Tuning a nanobody against a bacterial anticodon-binding domain

The target is a bacterial protein containing an anticodon-binding domain, and the sequence here may be just one domain of it. The site is a patch of strands flanked by helices, mixing greasy side chains with charged ones. Every structure and outcome below is a computed prediction, and none comes from an assay.

The target: MSGLLDFLLEHYAGKFPVWLAPQQVAVLPISDRFAPYAGEVALKLKQNRVRVQVDERNEKIGKKIREAEMMRIPYMLGVGEKEMHENMLSVRRQGRGDAGILPVADFLKNIVAEISERKSVE

The starting binder, a 117-residue nanobody: EVQLVESGGGLVQPGGSLRLSCAASGGTATVDNMGWFRQAPGKEREFVAAINTNVGTRAYADSVKGRFTISADNSKNTAYLQMNSLKPEDTAVYYCAKREDFQFTDWGQGTLVTVSS

Computed backbone of the complex, before any changes:
Amino acid sequence: MSGLLDFLLEHYAGKFPVWLAPQQVAVLPISDRFAPYAGEVALKLKQNRVRVQVDERNEKIGKKIREAEMMRIPYMLGVGEKEMHENMLSVRRQGRGDAGILPVADFLKNIVAEISERKSVE
Amino acid sequence: EVQLVESGGGLVQPGGSLRLSCAASGGTATVDNMGWFRQAPGKEREFVAAINTNVGTRAYADSVKGRFTISADNSKNTAYLQMNSLKPEDTAVYYCAKREDFQFTDWGQGTLVTVSS
Repeated sequence: MSGLLDFLLEHYAGKFPVWLAPQQVAVLPISDRFAPYAGEVALKLKQNRVRVQVDERNEKIGKKIREAEMMRIPYMLGVGEKEMHENMLSVRRQGRGDAGILPVADFLKNIVAEISERKSVE
Repeated sequence: EVQLVESGGGLVQPGGSLRLSCAASGGTATVDNMGWFRQAPGKEREFVAAINTNVGTRAYADSVKGRFTISADNSKNTAYLQMNSLKPEDTAVYYCAKREDFQFTDWGQGTLVTVSS
């Protein structure tokens, strides 16, 4: 399997299409206060077979974002005060940057569709 | 250093409309990733709307959805909030802010909107 992973990394230049990524989503709470909300988001994603992790470390959000990008995770979801109160997610897409703020339901619909259609990275 | 200046606030009757403007200047001033917040007396500042013109997304708080529209004009370095069907509950100081790294980091001084008969 390491040879296959190496081939895929070369073919995609380290930017996995979402359906192939070992971790598809990283949920990044802006502070520890938002970890429960991050967990709720992660649970909804896992229930829809999305491979997700939550970065609950006591680190600055900028460092969490940089490290998720270094791990080539296709989607990063920032969650803070407004996200929690409005049931939304701040979205960052690998290679594209800030993708705006979306309701949780809309992001879930979009990523499930992207995975099921096996969309390639251009 | 980015500076943001809100304008367009005032007194309006319930059911009326106002258009707020947020002019950006200085630094690397762009309006491609902006938001509006409001703060009523004695309450915490709350999210109203956000726009990202690079990807064409807009987000709204549930309390304003369908009544408020956020937009931006990069050629004028100005973001806007069109507020229709205004209610007394919309009375607040409205702030625009510029967003980076999932956070709003640069804020304007605010413009007062009063909705009262």

Residues are numbered sequentially along each chain, without an antibody scheme. Mutations are always in the binder, and each mutant is compared with the parent, the best design so far.

We begin with R58I in CDR2, where Arg58 only grazes the target's Ile101. With this mutation, the binder is predicted to bind about as before. Ile58 grazes the same residue, and the binder's Thr57 gains a hydrogen bond to the backbone of target Ala99. Position 58 seems too peripheral to matter much, and the parent stays.

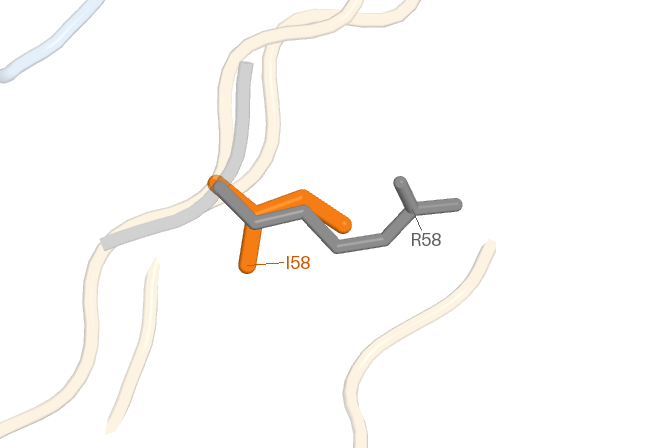
R58I, with the old side chain gray and the new one orange; target residues are blue in close-ups, but none is near enough to draw here. Each close-up shows one of several predicted models, with close polar atoms joined by dashes; the text counts only contacts that most of the models share.

F102D changes a CDR3 phenylalanine nestled among the target's Ile61, Ile65, Met76, Leu77, Gly78, Ser90, Val91 and Arg92. The mutation is predicted to be highly detrimental, and no reliable complex emerges. Burying a carboxylate in such a greasy pocket is probably costly.

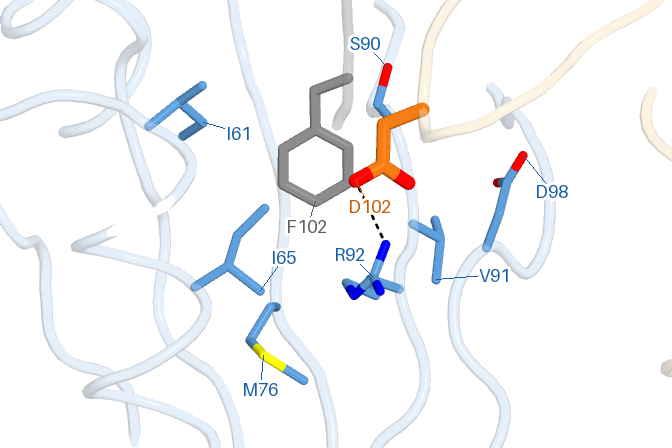
F102D among target Ile61, Ile65, Met76, Val91 and Arg92.

Next door, D101A replaces an aspartate that rests against target Ile65. If tested, it should come out far behind the parent. The model cannot place it with confidence, and that modest contact hardly explains so large a loss.

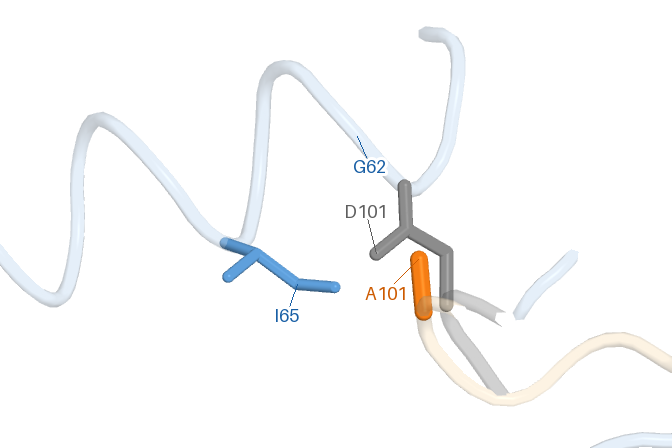
D101A beside target Gly62 and Ile65.

F102L puts a smaller hydrophobic residue in place of the ring in the pocket around target Met76 and Val91. It is expected to weaken binding greatly, and the binding position becomes uncertain. Greasiness alone seems insufficient: the pocket may need phenylalanine's size and flat shape.

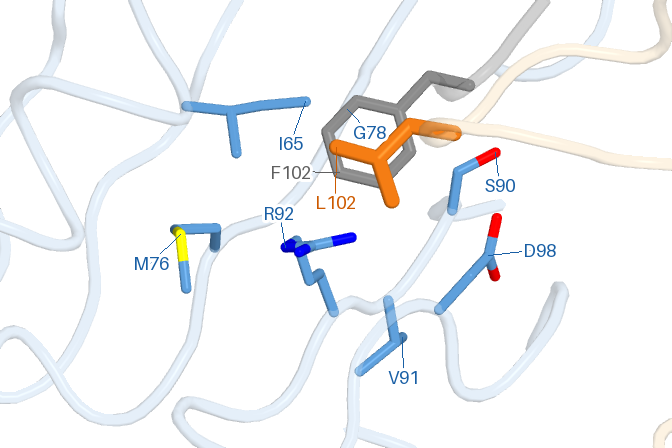
F102L among target Ile65, Met76, Gly78, Val91 and Arg92.

F104W enlarges a CDR3 ring that lies against target Lys82. The binder is now predicted to bind far less readily, with no dependable arrangement on the target. There may be no room for an indole.

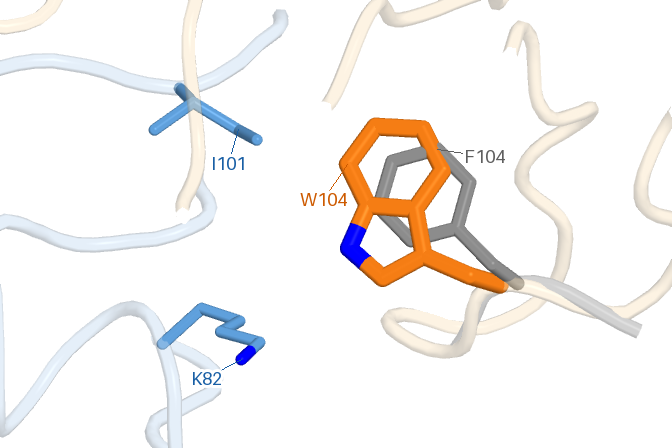
F104W near target Lys82 and Ile101.

N33S/R58K/F102L/F104L alters CDR1's Asn33, which hydrogen-bonds to target Asp98, along with peripheral Arg58, the pocket-filling Phe102 and Phe104 on target Lys82. The set is predicted to be very harmful and gives no trustworthy complex. F102L does as badly alone, so we learn little about the others.

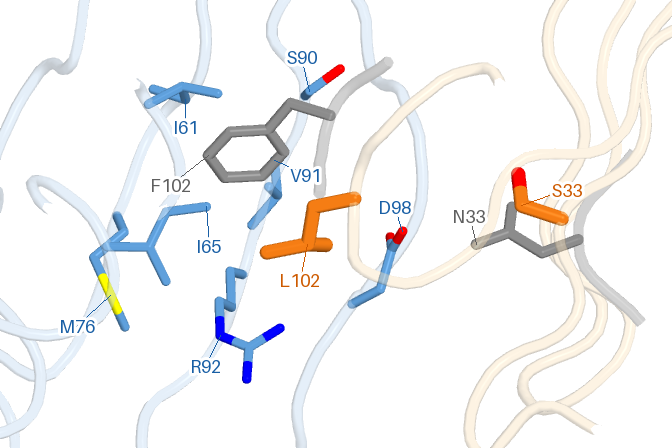
F102L and N33S overlaid on the parent's pose, with target Ile61, Ile65, Met76, Arg92 and Asp98.

D101F swaps the aspartate beside target Ile65 for an aromatic ring. It should finish far behind the parent, and again the model finds no convincing fit. Since both small and large nonpolar residues fare badly, aspartate's charge or its influence on loop shape may be what counts.

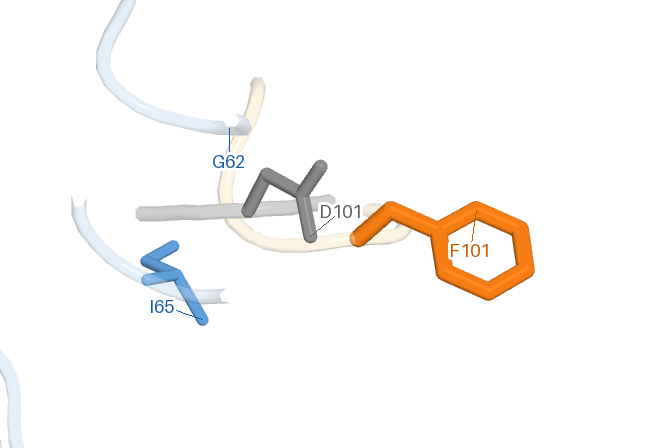
D101F overlaid on the parent's pose, beside target Gly62 and Ile65.

R99Q neutralizes a CDR3 arginine that salt-bridges to target Asp98, hydrogen-bonds to Ser90, touches Ile101 and sits near the positive Lys82. It is expected to improve binding. Gln99 keeps only the Ser90 bond, so relief from the repulsion with Lys82 plausibly outweighs the lost salt bridge. This mutant becomes the parent.

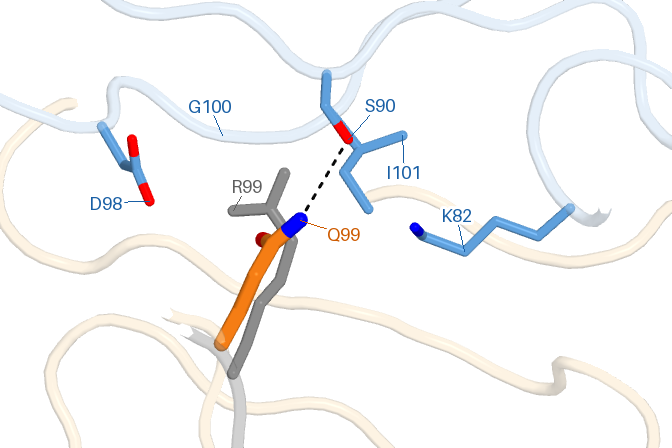
R99Q with target Lys82, Ser90, Asp98 and Ile101.

A59G removes a CDR2 methyl group that presses on target Ile101. Predicted binding drops sharply. Gly59 only brushes target Met88 and Ile101, although the binder's Phe47 now reaches Ile101. The methyl probably fills a snug space, and glycine may also loosen the backbone.

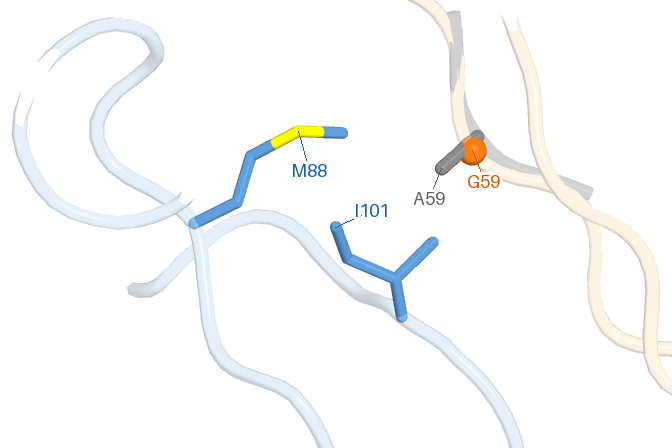
A59G near target Met88 and Ile101.

N52D/T57Y/D101N/F102H spans CDR2 and CDR3. In this parent, Asn52 bonds to the backbone of target Asp98 and touches Gly100, Thr57 leans on target Leu102, Asp101 meets target Ile65 and salt-bridges to Arg92, and Phe102 fills its pocket. The combination is predicted to be severely detrimental, with no credible placement. No single mutation can be blamed, though the Arg92 bridge suggests why the earlier Asp101 replacements fare badly.

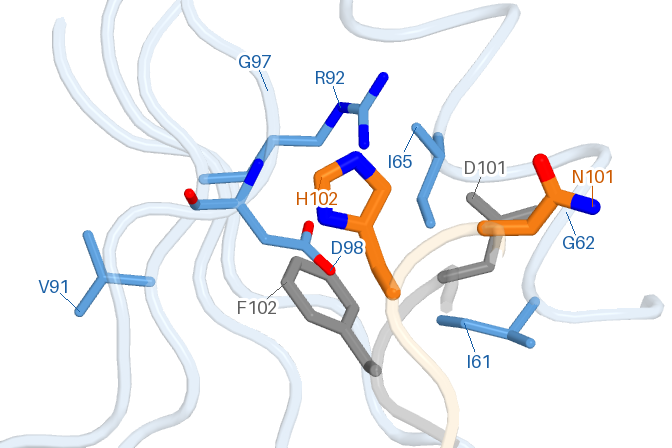
F102H and D101N overlaid on the parent's pose, with target Ile61, Ile65, Arg92 and Asp98.

N52Q lengthens the amide that bonds to the backbone of target Asp98 and touches Gly100. In a test, it should trail the parent by a wide margin. Gln52 still touches Gly100 but loses the hydrogen bond. The binder's Thr57, Asp101 and Phe102 also lose their links to target Leu102, Arg92 and Val91, respectively. One extra methylene apparently shifts the whole fit.

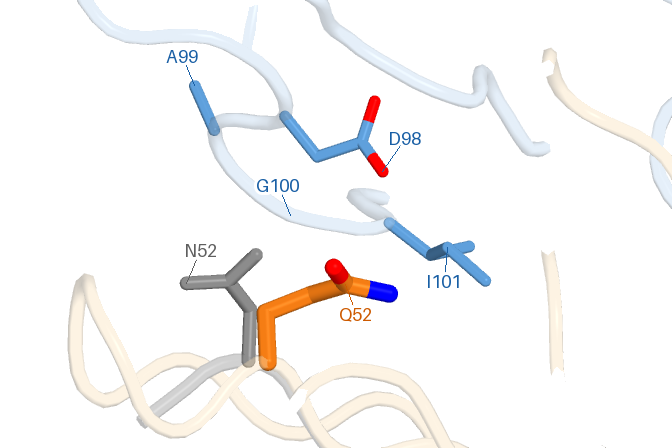
N52Q beside target Asp98, Ala99, Gly100 and Ile101.

T57N replaces the CDR2 threonine that leans on target Leu102. It is expected to strengthen binding. Asn57 keeps that contact and adds a hydrogen bond to the backbone of target Ala99, while the binder's Phe37 reaches target Lys82 and Gln99 reaches target Ile101. A short amide seems well suited to this exposed backbone, and the mutant becomes the parent.

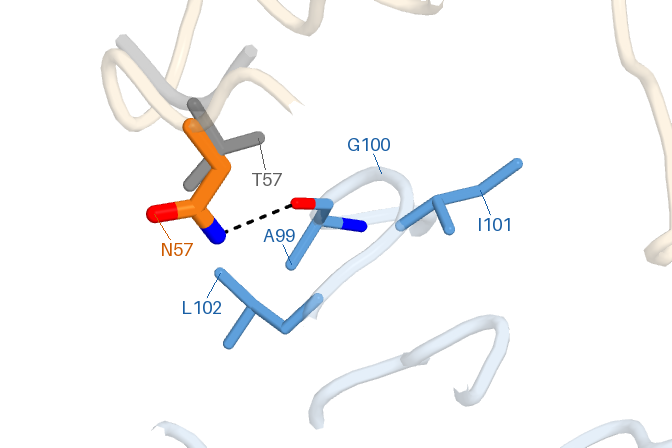
T57N alongside target Ala99, Gly100, Ile101 and Leu102.

N52H/N57D/A59F/E100D changes both CDR2 asparagines that bond to the target's backbone, the alanine on target Ile101, and CDR3's Glu100, which skims target Asp98. The binder is predicted to bind much less readily, and its placement is unreliable. Lost backbone bonds or crowding by the new rings could be responsible, but the effects cannot be separated.

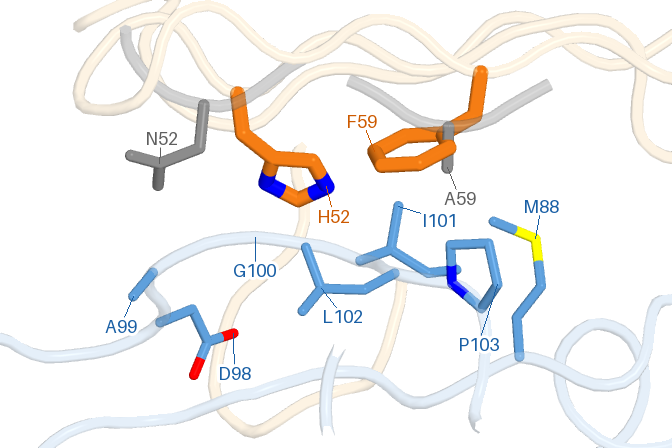
N52H and A59F near target Met88, Asp98, Ala99, Gly100 and Ile101.

N33G removes the CDR1 side chain that hydrogen-bonds to target Asp98. This is predicted to be detrimental. Gly33 makes no lasting contact, and the binder's Ala50 and Gln99 slip off target Ile101, although Asn57 gains a bond to its backbone. Asn33 may help seat its neighbors as well as bonding to the target.

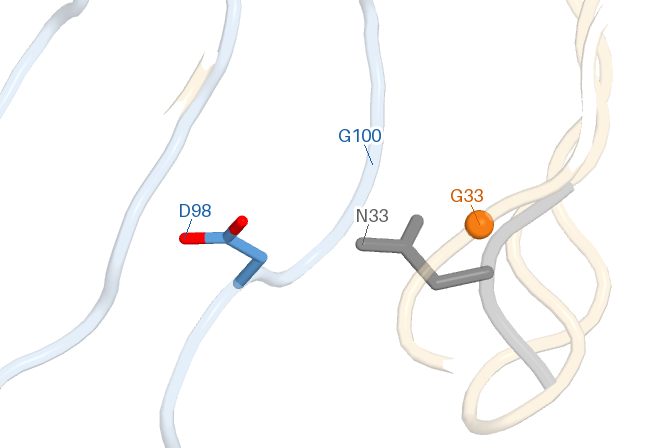
N33G near target Asp98 and Gly100.

T28S/N54D/R58I/Q103E changes Thr28 in CDR1 and Asn54 in CDR2, neither in steady contact, plus Arg58 at the edge of target Ile101 and CDR3's Gln103, which touches target Ile30 and Ile61. If tested, it should come out ahead of the parent. Asp54 forms a salt bridge with target Arg96, Ser28 stays out of contact, Ile58 skims target Ile101, Leu102 and Pro103, and Glu103 keeps only Ile61. The binder's Asn33 loses its bond to target Asp98. The new salt bridge is a tempting explanation, but no mutant isolates it. The whole set passes into the parent.

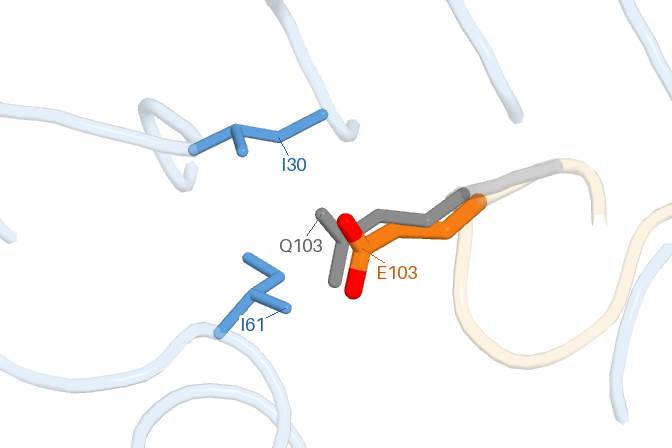
Q103E with target Ile30 and Ile61.

E100V replaces the CDR3 glutamate that skims target Asp98. It is expected to leave binding about as is. Val100 is just as marginal a contact, suggesting that this side chain contributes little, and the parent stays.

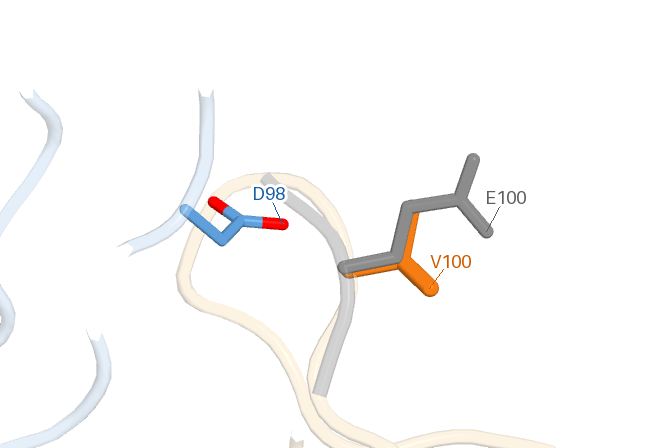
E100V near target Asp98.

The best design overall is therefore T28S/N54D/T57N/R58I/R99Q/Q103E. It is predicted to bind far better than the start, through a confidently modelled interface.

Its sequence: EVQLVESGGGLVQPGGSLRLSCAASGGSATVDNMGWFRQAPGKEREFVAAINTDVGNIAYADSVKGRFTISADNSKNTAYLQMNSLKPEDTAVYYCAKQEDFEFTDWGQGTLVTVSS

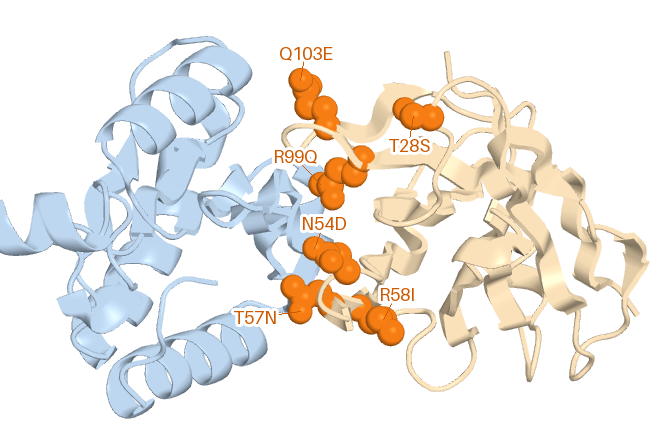
The whole final complex, with the target pale blue, the binder pale orange and side chains that differ from the start as orange spheres.

The predictions favor a CDR3 built around Phe102 in the pocket lined by the target's Ile61, Ile65, Met76 and Val91. Around it, they favor Asp101 paired with target Arg92, Phe104 against target Lys82, and a neutral Gln99 bonding to target Ser90. Along the target's Asp98 to Leu102 stretch, they favor short amides at binder positions 33, 52 and 57 to meet the backbone, and alanine at 59 against target Ile101. Aspartate at 54 may help by pairing with target Arg96, while binder positions 58 and 100 look tolerant.

What the predictions disfavor in the binder is a positive charge at 99 near target Lys82, a smaller or charged residue at 102, a nonpolar one at 101, a bulkier ring at 104, a longer amide at 52, and glycine at 33 or 59.